The target was UPF0291 protein YlaC from Lactococcus lactis subsp. lactis.

Target sequence: MAITNEQVERINELARKKKAEGLSEAELEEQALLRRAYLDSVKANFRSQVETIKVIDEKTGEDVTPDKLKEIQRKNGMRD

Starting antibody Fv, numbered sequentially along each chain: VH: QVQLQESGPGLVKPSETLSLTCTVSGFSVSNYLLHWVRQAPGKGLEWLGVIADEGGALYNTPFTSRLTISVDTSKNQFSLKLSSVTAADTAVYYCARFEVDDDHHWGQGTLVTVSS VL: EIVLTQSPDFQSVTPKEKVTITCRASQSVGSNLHWYQQKPDQSPKLLIKHASTLASGIPSRFSGSGSGTDFTLTINSLEAEDAATYYCQQSIQMQYTFGQGTKLEIK

Predicted complex (target, then binder):
């Protein structure tokens, strides 16, 4: 699910309009939908970053990834 | 109008958990990326992490083992817990909204001192 | 991690002068570089977004330029109220980072 540059520009336009004069009921609904799509796109990006992060001790070669990251990675099937 | 305000104890003992809440108004926490940033006295700004919703948080790597950010949509709040604090965690803590939106919004900041 | 290095760390300046502050990124951030002003005991205030776009309500004496790794904040005619600490911040990677800050004082 990718958000387009046009959708990002529309998000910015609605934010400027809300600040200057407020939004109609339809524009508030549009803003909420676009915001959700943006957040979903960012969350998918977070998942990609978290799912592949390993912290390796340079001296020992051991995986010293924090337990919290390991737990997330296991939950998402990226680590045993 | 968009507002964010930090609240929580100003003094935390070493080894305990620092806990802060950000109360927001003028927008829904469920529709925005929400951040925590801190600034030690006389030092620069340090980004701590971001939350999109209950299942979507990302933390600055050195803090991953100690830091939890959570959201309570029913109260329109999000919070920070930092465990096992030391004097190095003494800072002004800011909550903030950084988005593709036109403006970035910061809370007023709250000083948390870690001291016996 | 993307490291942002500002120059100078400190500058004492005369009103009406042009002030230039630089920010160099350890790797390309495209135009995802923002500038903040922070006065003592206040939250940071956004000045410039996306390298060169003036934030709402910011005087036109402030401007920003650059892309990739090299960025500049310019104050074309310094006012007394511009004495503050200035930070750059990158948003190309969600583990956001800030420059170390540049403190401006008035002579």

All structures and binding effects described here were computed, and would need confirming by experiment.

## Step 1: Heavy-chain Y32→F

The first mutation, heavy-chain Y32→F, removed a hydroxyl from CDR-H1. The starting design, which served as the first parent, could not be placed reliably on the target, so the tyrosine's contacts were unknown. In this model, the mutation appeared to leave the binder no better or worse at binding the target. The pose remained uncertain, and the parent was kept.

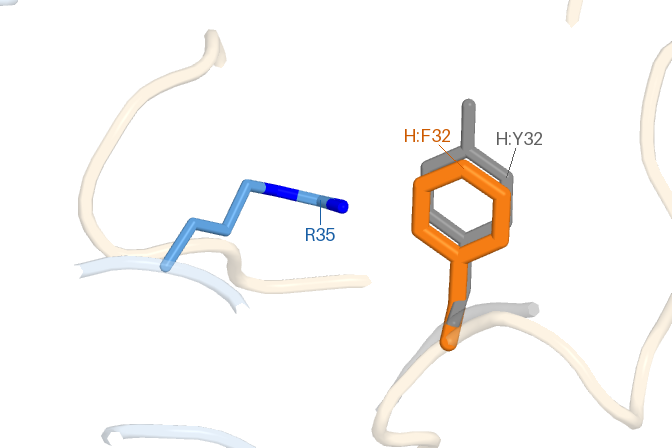
Heavy-chain Y32→F near target R35, with the old binder laid onto the new pose, the old side chain gray, the new one orange and the target blue. The close-ups each come from a single predicted structure, whose polar contacts are dashed; the text follows the consensus of the predictions, so the two can differ.

## Step 2: Heavy-chain A57→T + L58→K

Heavy-chain A57→T + L58→K added a hydroxyl and a positive charge at CDR-H2 positions with no known partners. According to the prediction, the pair made the binder neither better nor worse at holding the target. No dependable pose emerged, and both mutations were dropped.

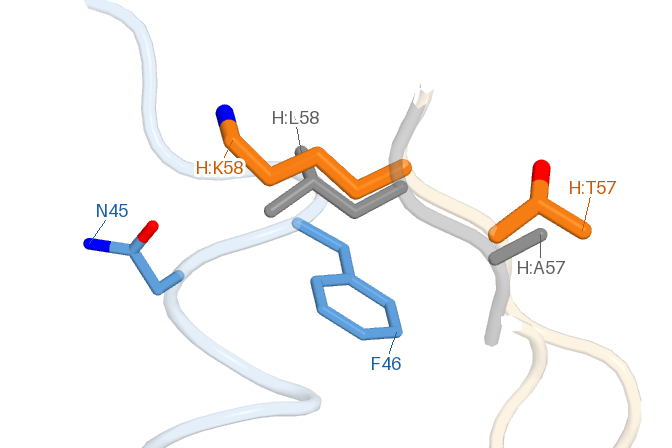
Heavy-chain A57→T + L58→K near target N45 and F46, with the old binder overlaid on the new pose.

## Step 3: Light-chain G30→L

Light-chain G30→L put a hydrophobic side chain on a CDR-L1 glycine whose contacts were unknown. This was expected to leave the strength of the complex essentially unchanged. The binder still had no settled position, so the parent stood.

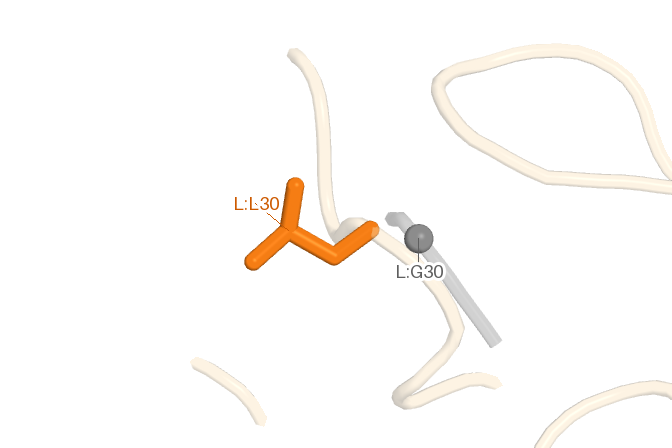
Light-chain G30→L, with no target residue close enough to draw.

## Step 4: Heavy-chain E99→Q + light-chain M94→I

Heavy-chain E99→Q + light-chain M94→I removed a charge from CDR-H3 and introduced a branched side chain in CDR-L3. Neither old residue had assignable contacts. Computationally, the binder carrying both bound comparably to the parent. Its placement was too doubtful to interpret, and neither mutation was kept.

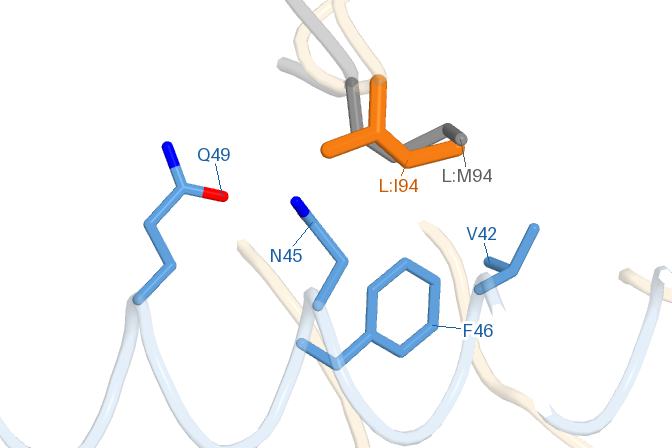
Light-chain M94→I near target V42, N45, F46 and Q49.

## Step 5: Heavy-chain L58→M

Heavy-chain L58→M exchanged a CDR-H2 leucine, still without known partners, for a more flexible hydrophobic residue. In this model, the binder appeared to bind about as well as before. The pose stayed unresolved, and the starting design remained the parent.

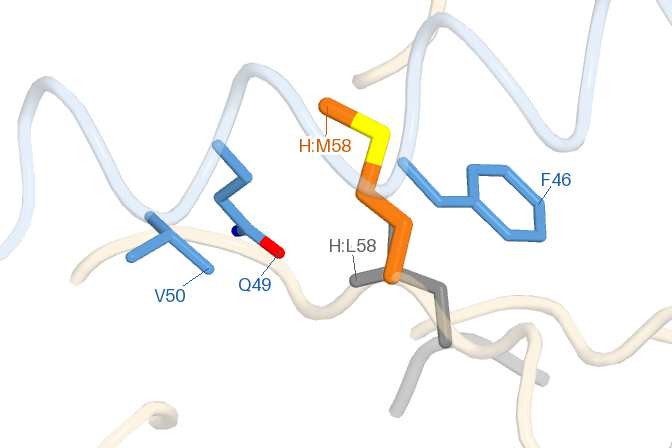
Heavy-chain L58→M near target F46, Q49 and V50.

## Step 6: Heavy-chain G56→S + L58→K

Heavy-chain G56→S + L58→K altered two CDR-H2 residues whose contacts were undefined. According to the prediction, the pair made the binder slightly better at holding the target, and this variant became the parent.

A credible pose now emerged, with both new residues against target F46. Serine may have restrained the loop, while lysine's long hydrocarbon stem can lie against an aromatic ring. The lysine had brought no gain with a different partner in step 2, but the serine was never tested alone, so the credit belonged to the pair.

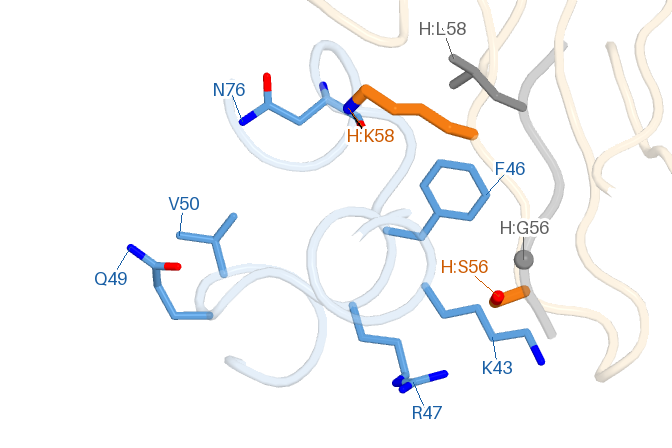
Heavy-chain G56→S + L58→K with nearby target residues, including K43, F46, R47 and Q49.

## Step 7: Heavy-chain V50→F

Heavy-chain V50→F enlarged a CDR-H2 valine that rested against target F46. The mutation was expected to weaken the complex and was discarded. The binder lost its defined pose, perhaps because a phenyl ring could not fit in the space the valine had filled.

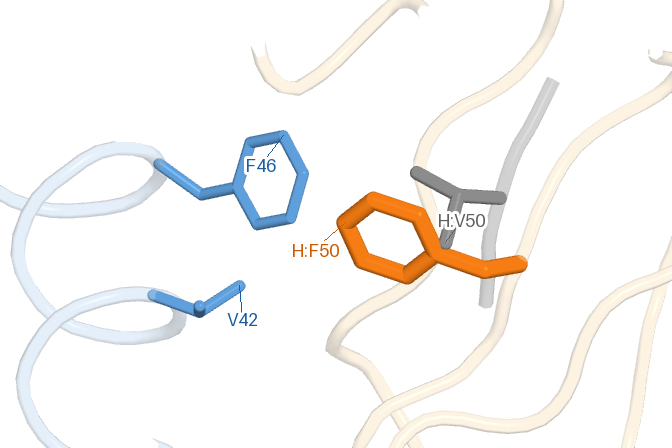
Heavy-chain V50→F beside target V42 and F46.

## Step 8: Heavy-chain Y32→Q + V50→E

Heavy-chain Y32→Q + V50→E replaced the tyrosine lying against target R35 and the valine touching target F46. Computationally, this binder bound unfavorably compared with the parent, which was retained. No reliable pose remained. Burying a charge beside the target's phenylalanine was a plausible cost, though losing the tyrosine's packing could also have mattered.

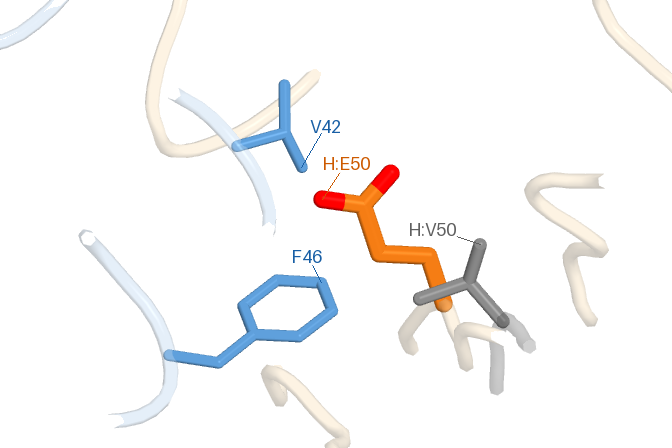
Heavy-chain V50→E beside target V42 and F46.

## Step 9: Light-chain S91→T

Light-chain S91→T added a methyl group to a CDR-L3 serine that made no consistent contact with the target. In this model, the mutation appeared to leave the binder better at binding, and it was carried forward.

The threonine made no consistent contact either, and heavy-chain D101 lost its packing with target I11 and its salt bridge to target R35. The contacts therefore did not explain the gain. An indirect effect on loop shape was one possibility.

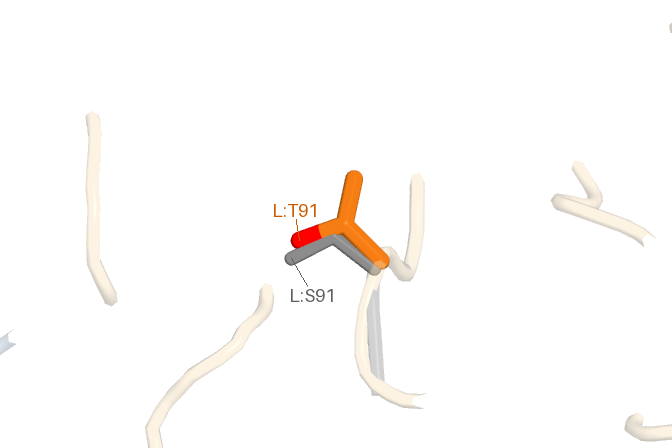
Light-chain S91→T, with the old binder overlaid on the new pose and no target residue near enough to draw.

## Step 10: Heavy-chain K58→Q + light-chain T53→F

Heavy-chain K58→Q + light-chain T53→F changed the lysine on target F46 and a CDR-L2 threonine on target R16. According to the prediction, the binder held the target no better or worse, so the parent stayed.

The glutamine kept the F46 contact and hydrogen-bonded to target Q49, while the phenylalanine lay against R16. Salt bridges to target K19 and R35 appeared elsewhere, but light-chain S31 lost its hydrogen bond to target N12. The gains and losses may have offset each other.

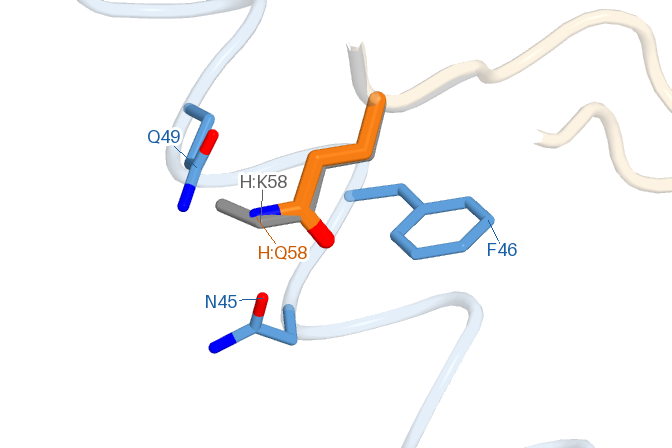
Heavy-chain K58→Q near target N45, F46 and Q49, with the old binder overlaid on the new pose.

## Step 11: Light-chain V29→H + H50→L

Light-chain V29→H + H50→L replaced a CDR-L1 valine without a stable target partner and a CDR-L2 histidine that touched and hydrogen-bonded to target N12. The pair was expected to leave the complex about as strong as before, and was not kept.

The new histidine only grazed target E9. The leucine packed against target N12 and R16, with a backbone hydrogen bond to the latter. New heavy-chain contacts with target E51, K54 and D80 possibly compensated for hydrogen bonds lost at target E9, N12 and R35.

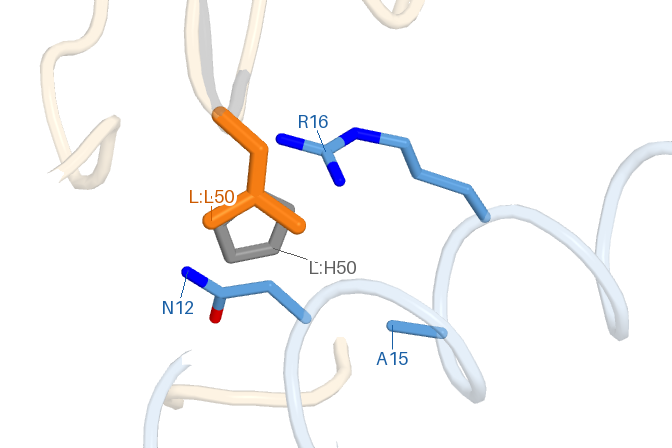
Light-chain H50→L near target N12, A15 and R16, with the old binder overlaid on the new pose.

## Step 12: Light-chain S31→W + S52→E

Light-chain S31→W + S52→E replaced two serines, the first hydrogen-bonded to target E9 and N12 and the second just brushing target R16. Computationally, the variant bound less favorably than the parent and was set aside. It could no longer be placed with confidence. Tryptophan may have crowded a tight polar site, although its effect could not be separated from the glutamate's.

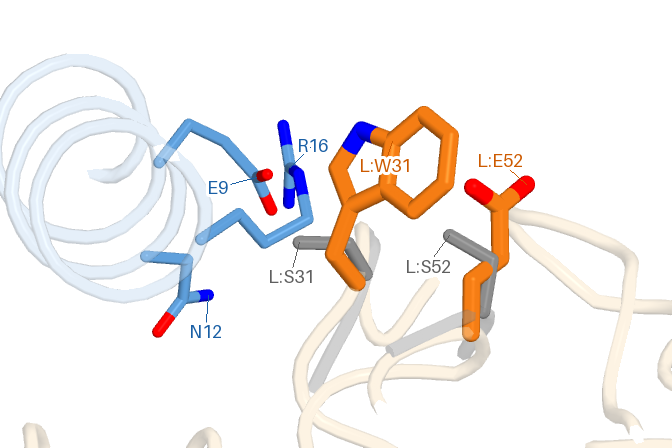
Light-chain S31→W + S52→E near target E9, N12 and R16.

## Step 13: Light-chain G30→L

Light-chain G30→L returned, now in a parent whose glycine lightly touched target E9. In this model, the mutation appeared to make the binder better at binding the target, and it joined the parent.

The leucine packed against target N5, V8 and E9, probably covering helix surface that glycine had left open. Light-chain Y96 gained a hydrogen bond to target Y38, while light-chain S31 lost one to target E9. The same mutation had made no difference in step 3, suggesting that it needed an established pose to help.

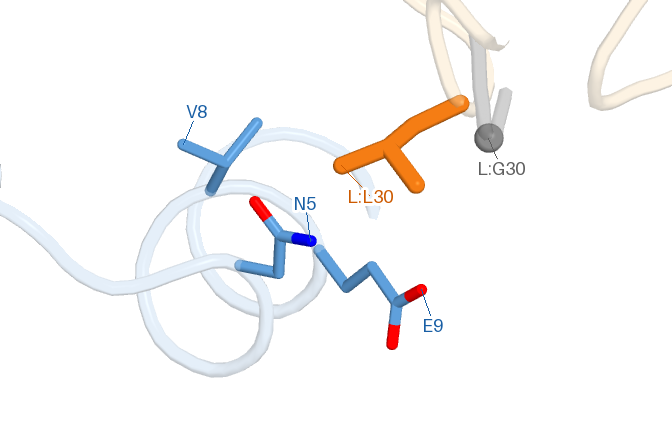
Light-chain G30→L beside target N5, V8 and E9.

## Step 14: Heavy-chain V100→I

Heavy-chain V100→I lengthened a CDR-H3 valine nestled against target I11 and Y38. According to the prediction, this made the binder worse at holding the target, and the valine stayed.

Isoleucine kept both partners, but heavy-chain E99 and D101 stopped packing against target R35, and D101 also left target Q31. The extra bulk may have nudged the loop out of its best fit.

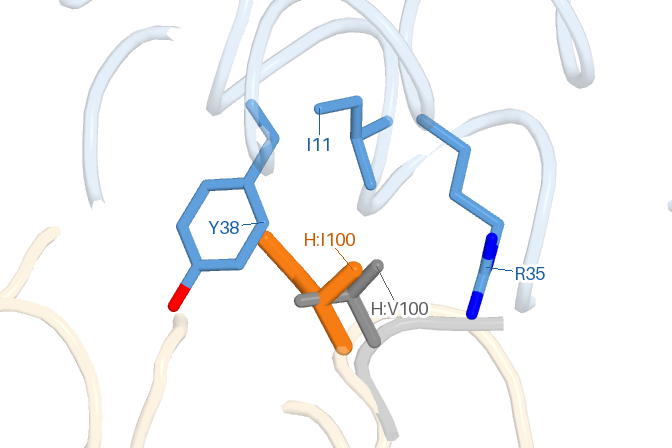
Heavy-chain V100→I among target I11, R35 and Y38.

## Step 15: Heavy-chain A57→T + light-chain N32→S

Heavy-chain A57→T + light-chain N32→S changed an alanine at the edge of target F46 and a CDR-L1 asparagine hydrogen-bonded to target N12. The pair was expected to leave the strength of the complex unchanged, and was not adopted.

Each new residue reproduced its predecessor's contact, which probably accounted for the tie. Elsewhere, the light chain gained contacts with target E9 and A15, while heavy-chain D101 lost its packing against target R35.

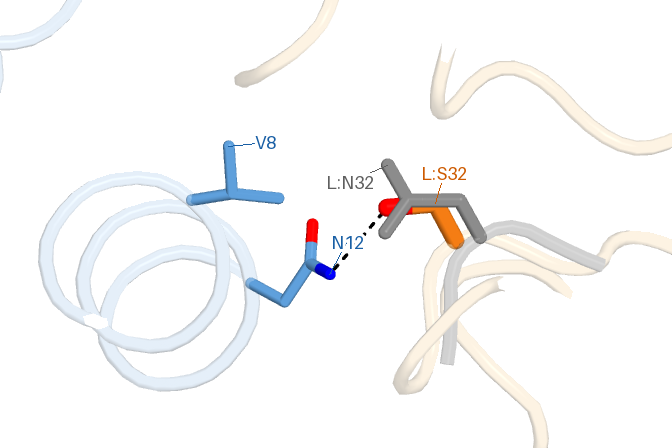
Light-chain N32→S near target V8 and N12.

## Step 16: Heavy-chain K58→H

Heavy-chain K58→H put a ring in place of the lysine lying on target F46. Computationally, this binder bound comparably to the parent, which was kept.

Histidine preserved that packing and also touched and hydrogen-bonded to target Q49, while light-chain S31 regained a hydrogen bond to target E9. CDR-H3 lost the same contacts as in step 14. Either the gains compensated here, or those losses alone had not caused the earlier decline.

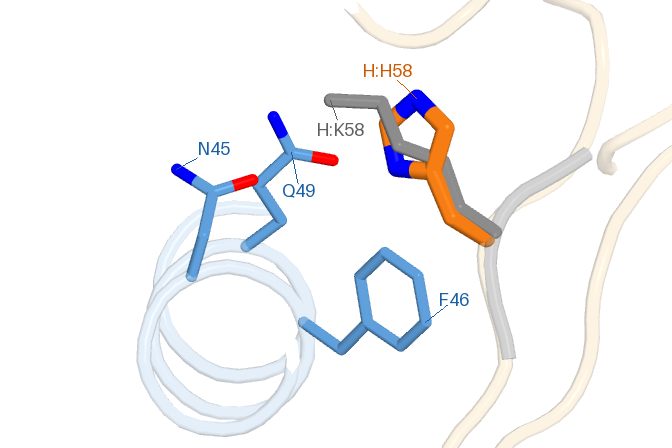
Heavy-chain K58→H near target N45, F46 and Q49.

## Step 17: Light-chain N32→S + T53→S

Light-chain N32→S + T53→S shortened the asparagine bonded to target N12 and the threonine that, in this parent, leaned on target K19. In this model, the pair appeared to leave the binder better at binding the target, and both mutations were carried forward.

Light-chain S32 kept the N12 bond, and S53 lay against target R16. Light-chain S31 gained hydrogen bonds to target E9, and light-chain H50 reached target A15. Smaller side chains may have let both loops settle against the helix. The E9 and A15 contacts had also appeared in step 15, but this time no heavy-chain packing was lost. Neither mutation was tested alone.

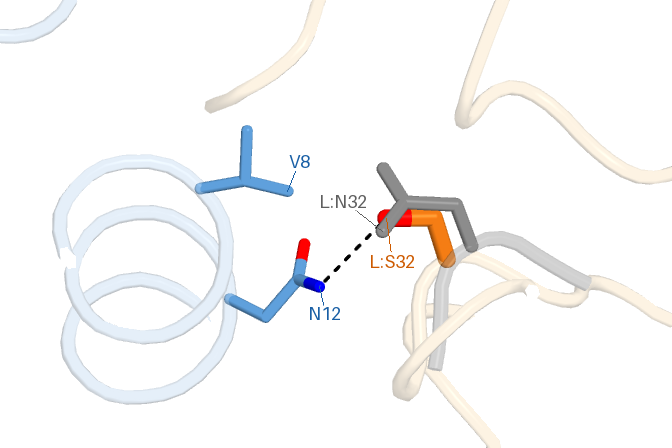
Light-chain N32→S beside target V8 and N12.

## Step 18: Heavy-chain V100→P

Heavy-chain V100→P placed a rigid ring where valine contacted target I11 and Y38. According to the prediction, the binder was no better or worse at holding the target, so the parent stood.

Proline kept only the Y38 contact. Hydrogen bonds to target N12 and Q49 and some packing on target R35 disappeared, while the gains included a salt bridge from heavy-chain D103 to target K19. Alongside the isoleucine result, this suggested that the site tolerated a compact residue more readily than a larger one.

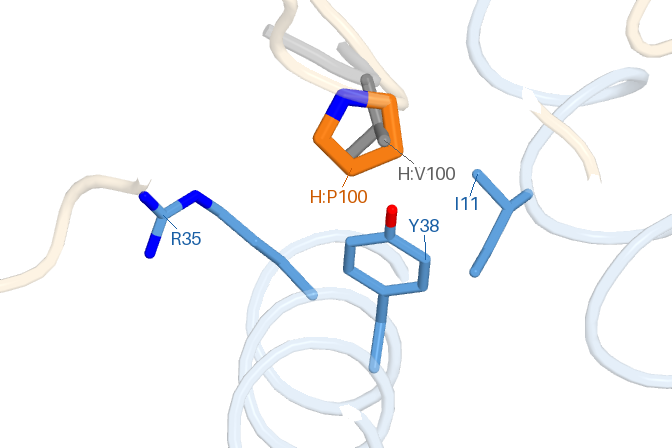
Heavy-chain V100→P among target I11, R35 and Y38.

## Step 19: Heavy-chain S56→A + light-chain T91→S

Heavy-chain S56→A + light-chain T91→S took the hydroxyl from the serine on target F46 and reverted the threonine, which now skimmed target Y38. The pair was expected to weaken the complex greatly, and was rejected.

The binder no longer had a trustworthy pose. Undoing the gain of step 9 probably contributed, but the alanine's share could not be determined.

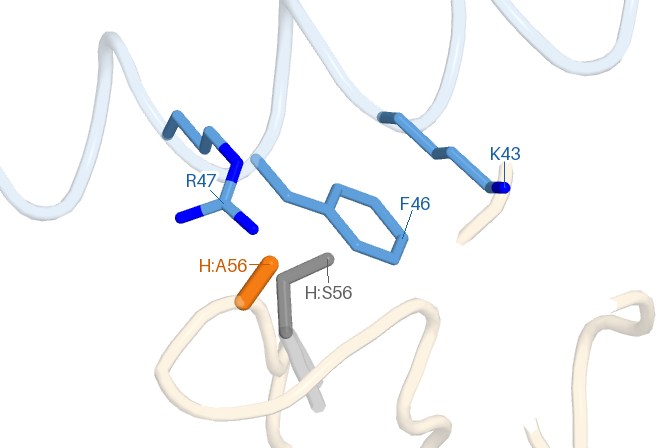
Heavy-chain S56→A near target K43, F46 and R47.

## The resulting design

The best design overall came from step 17: VH: QVQLQESGPGLVKPSETLSLTCTVSGFSVSNYLLHWVRQAPGKGLEWLGVIADEGSAKYNTPFTSRLTISVDTSKNQFSLKLSSVTAADTAVYYCARFEVDDDHHWGQGTLVTVSS VL: EIVLTQSPDFQSVTPKEKVTITCRASQSVLSSLHWYQQKPDQSPKLLIKHASSLASGIPSRFSGSGSGTDFTLTINSLEAEDAATYYCQQTIQMQYTFGQGTKLEIK

It carried heavy-chain G56→S + L58→K and light-chain G30→L + N32→S + T53→S + S91→T. It was predicted to bind far better than the starting design, with moderate confidence in the modelled interface.

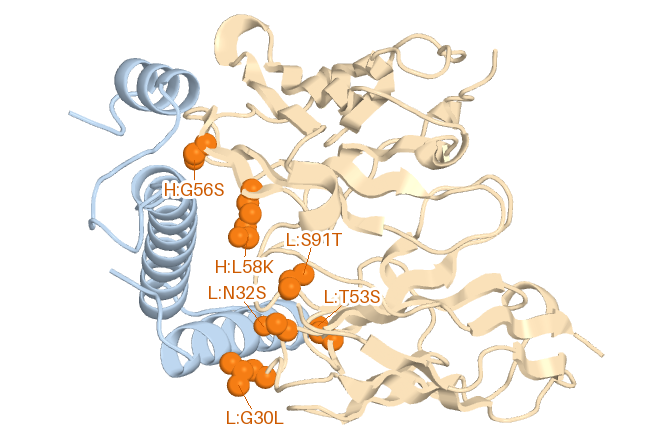
The final complex, with the target pale blue, the binder pale orange and the side chains that differ from the start as orange spheres.

## What the predictions favored

Around target F46, the predictions favored a compact hydrophobic residue at heavy-chain 50, supported by heavy-chain S56 and K58 and light-chain M94. Heavy-chain 58 was permissive, as variants with glutamine or histidine kept the packing and fared similarly. Target I11 and Y38 suited a small nonpolar residue at heavy-chain 100. Acidic heavy-chain D53, E54 and E99 formed modelled salt bridges with target K43, R47 and R35, respectively, though their individual worth was never isolated.

Along the target helix from N5 to R16, the preferred combination was leucine at light-chain 30 and serines at light-chain 31, 32 and 53, with light-chain H50 against target N12, A15 and R16. Threonine was favored at light-chain 91 despite scarcely reaching the target.

The predictions argued against extra bulk at heavy-chain 50 or 100. They also disfavored the paired changes that put a charge at heavy-chain 50, enlarged light-chain S31 and S52, or trimmed heavy-chain S56 and light-chain T91. Extra hydrogen bonds and salt bridges did not reliably improve predicted binding, particularly when existing contacts were lost in exchange.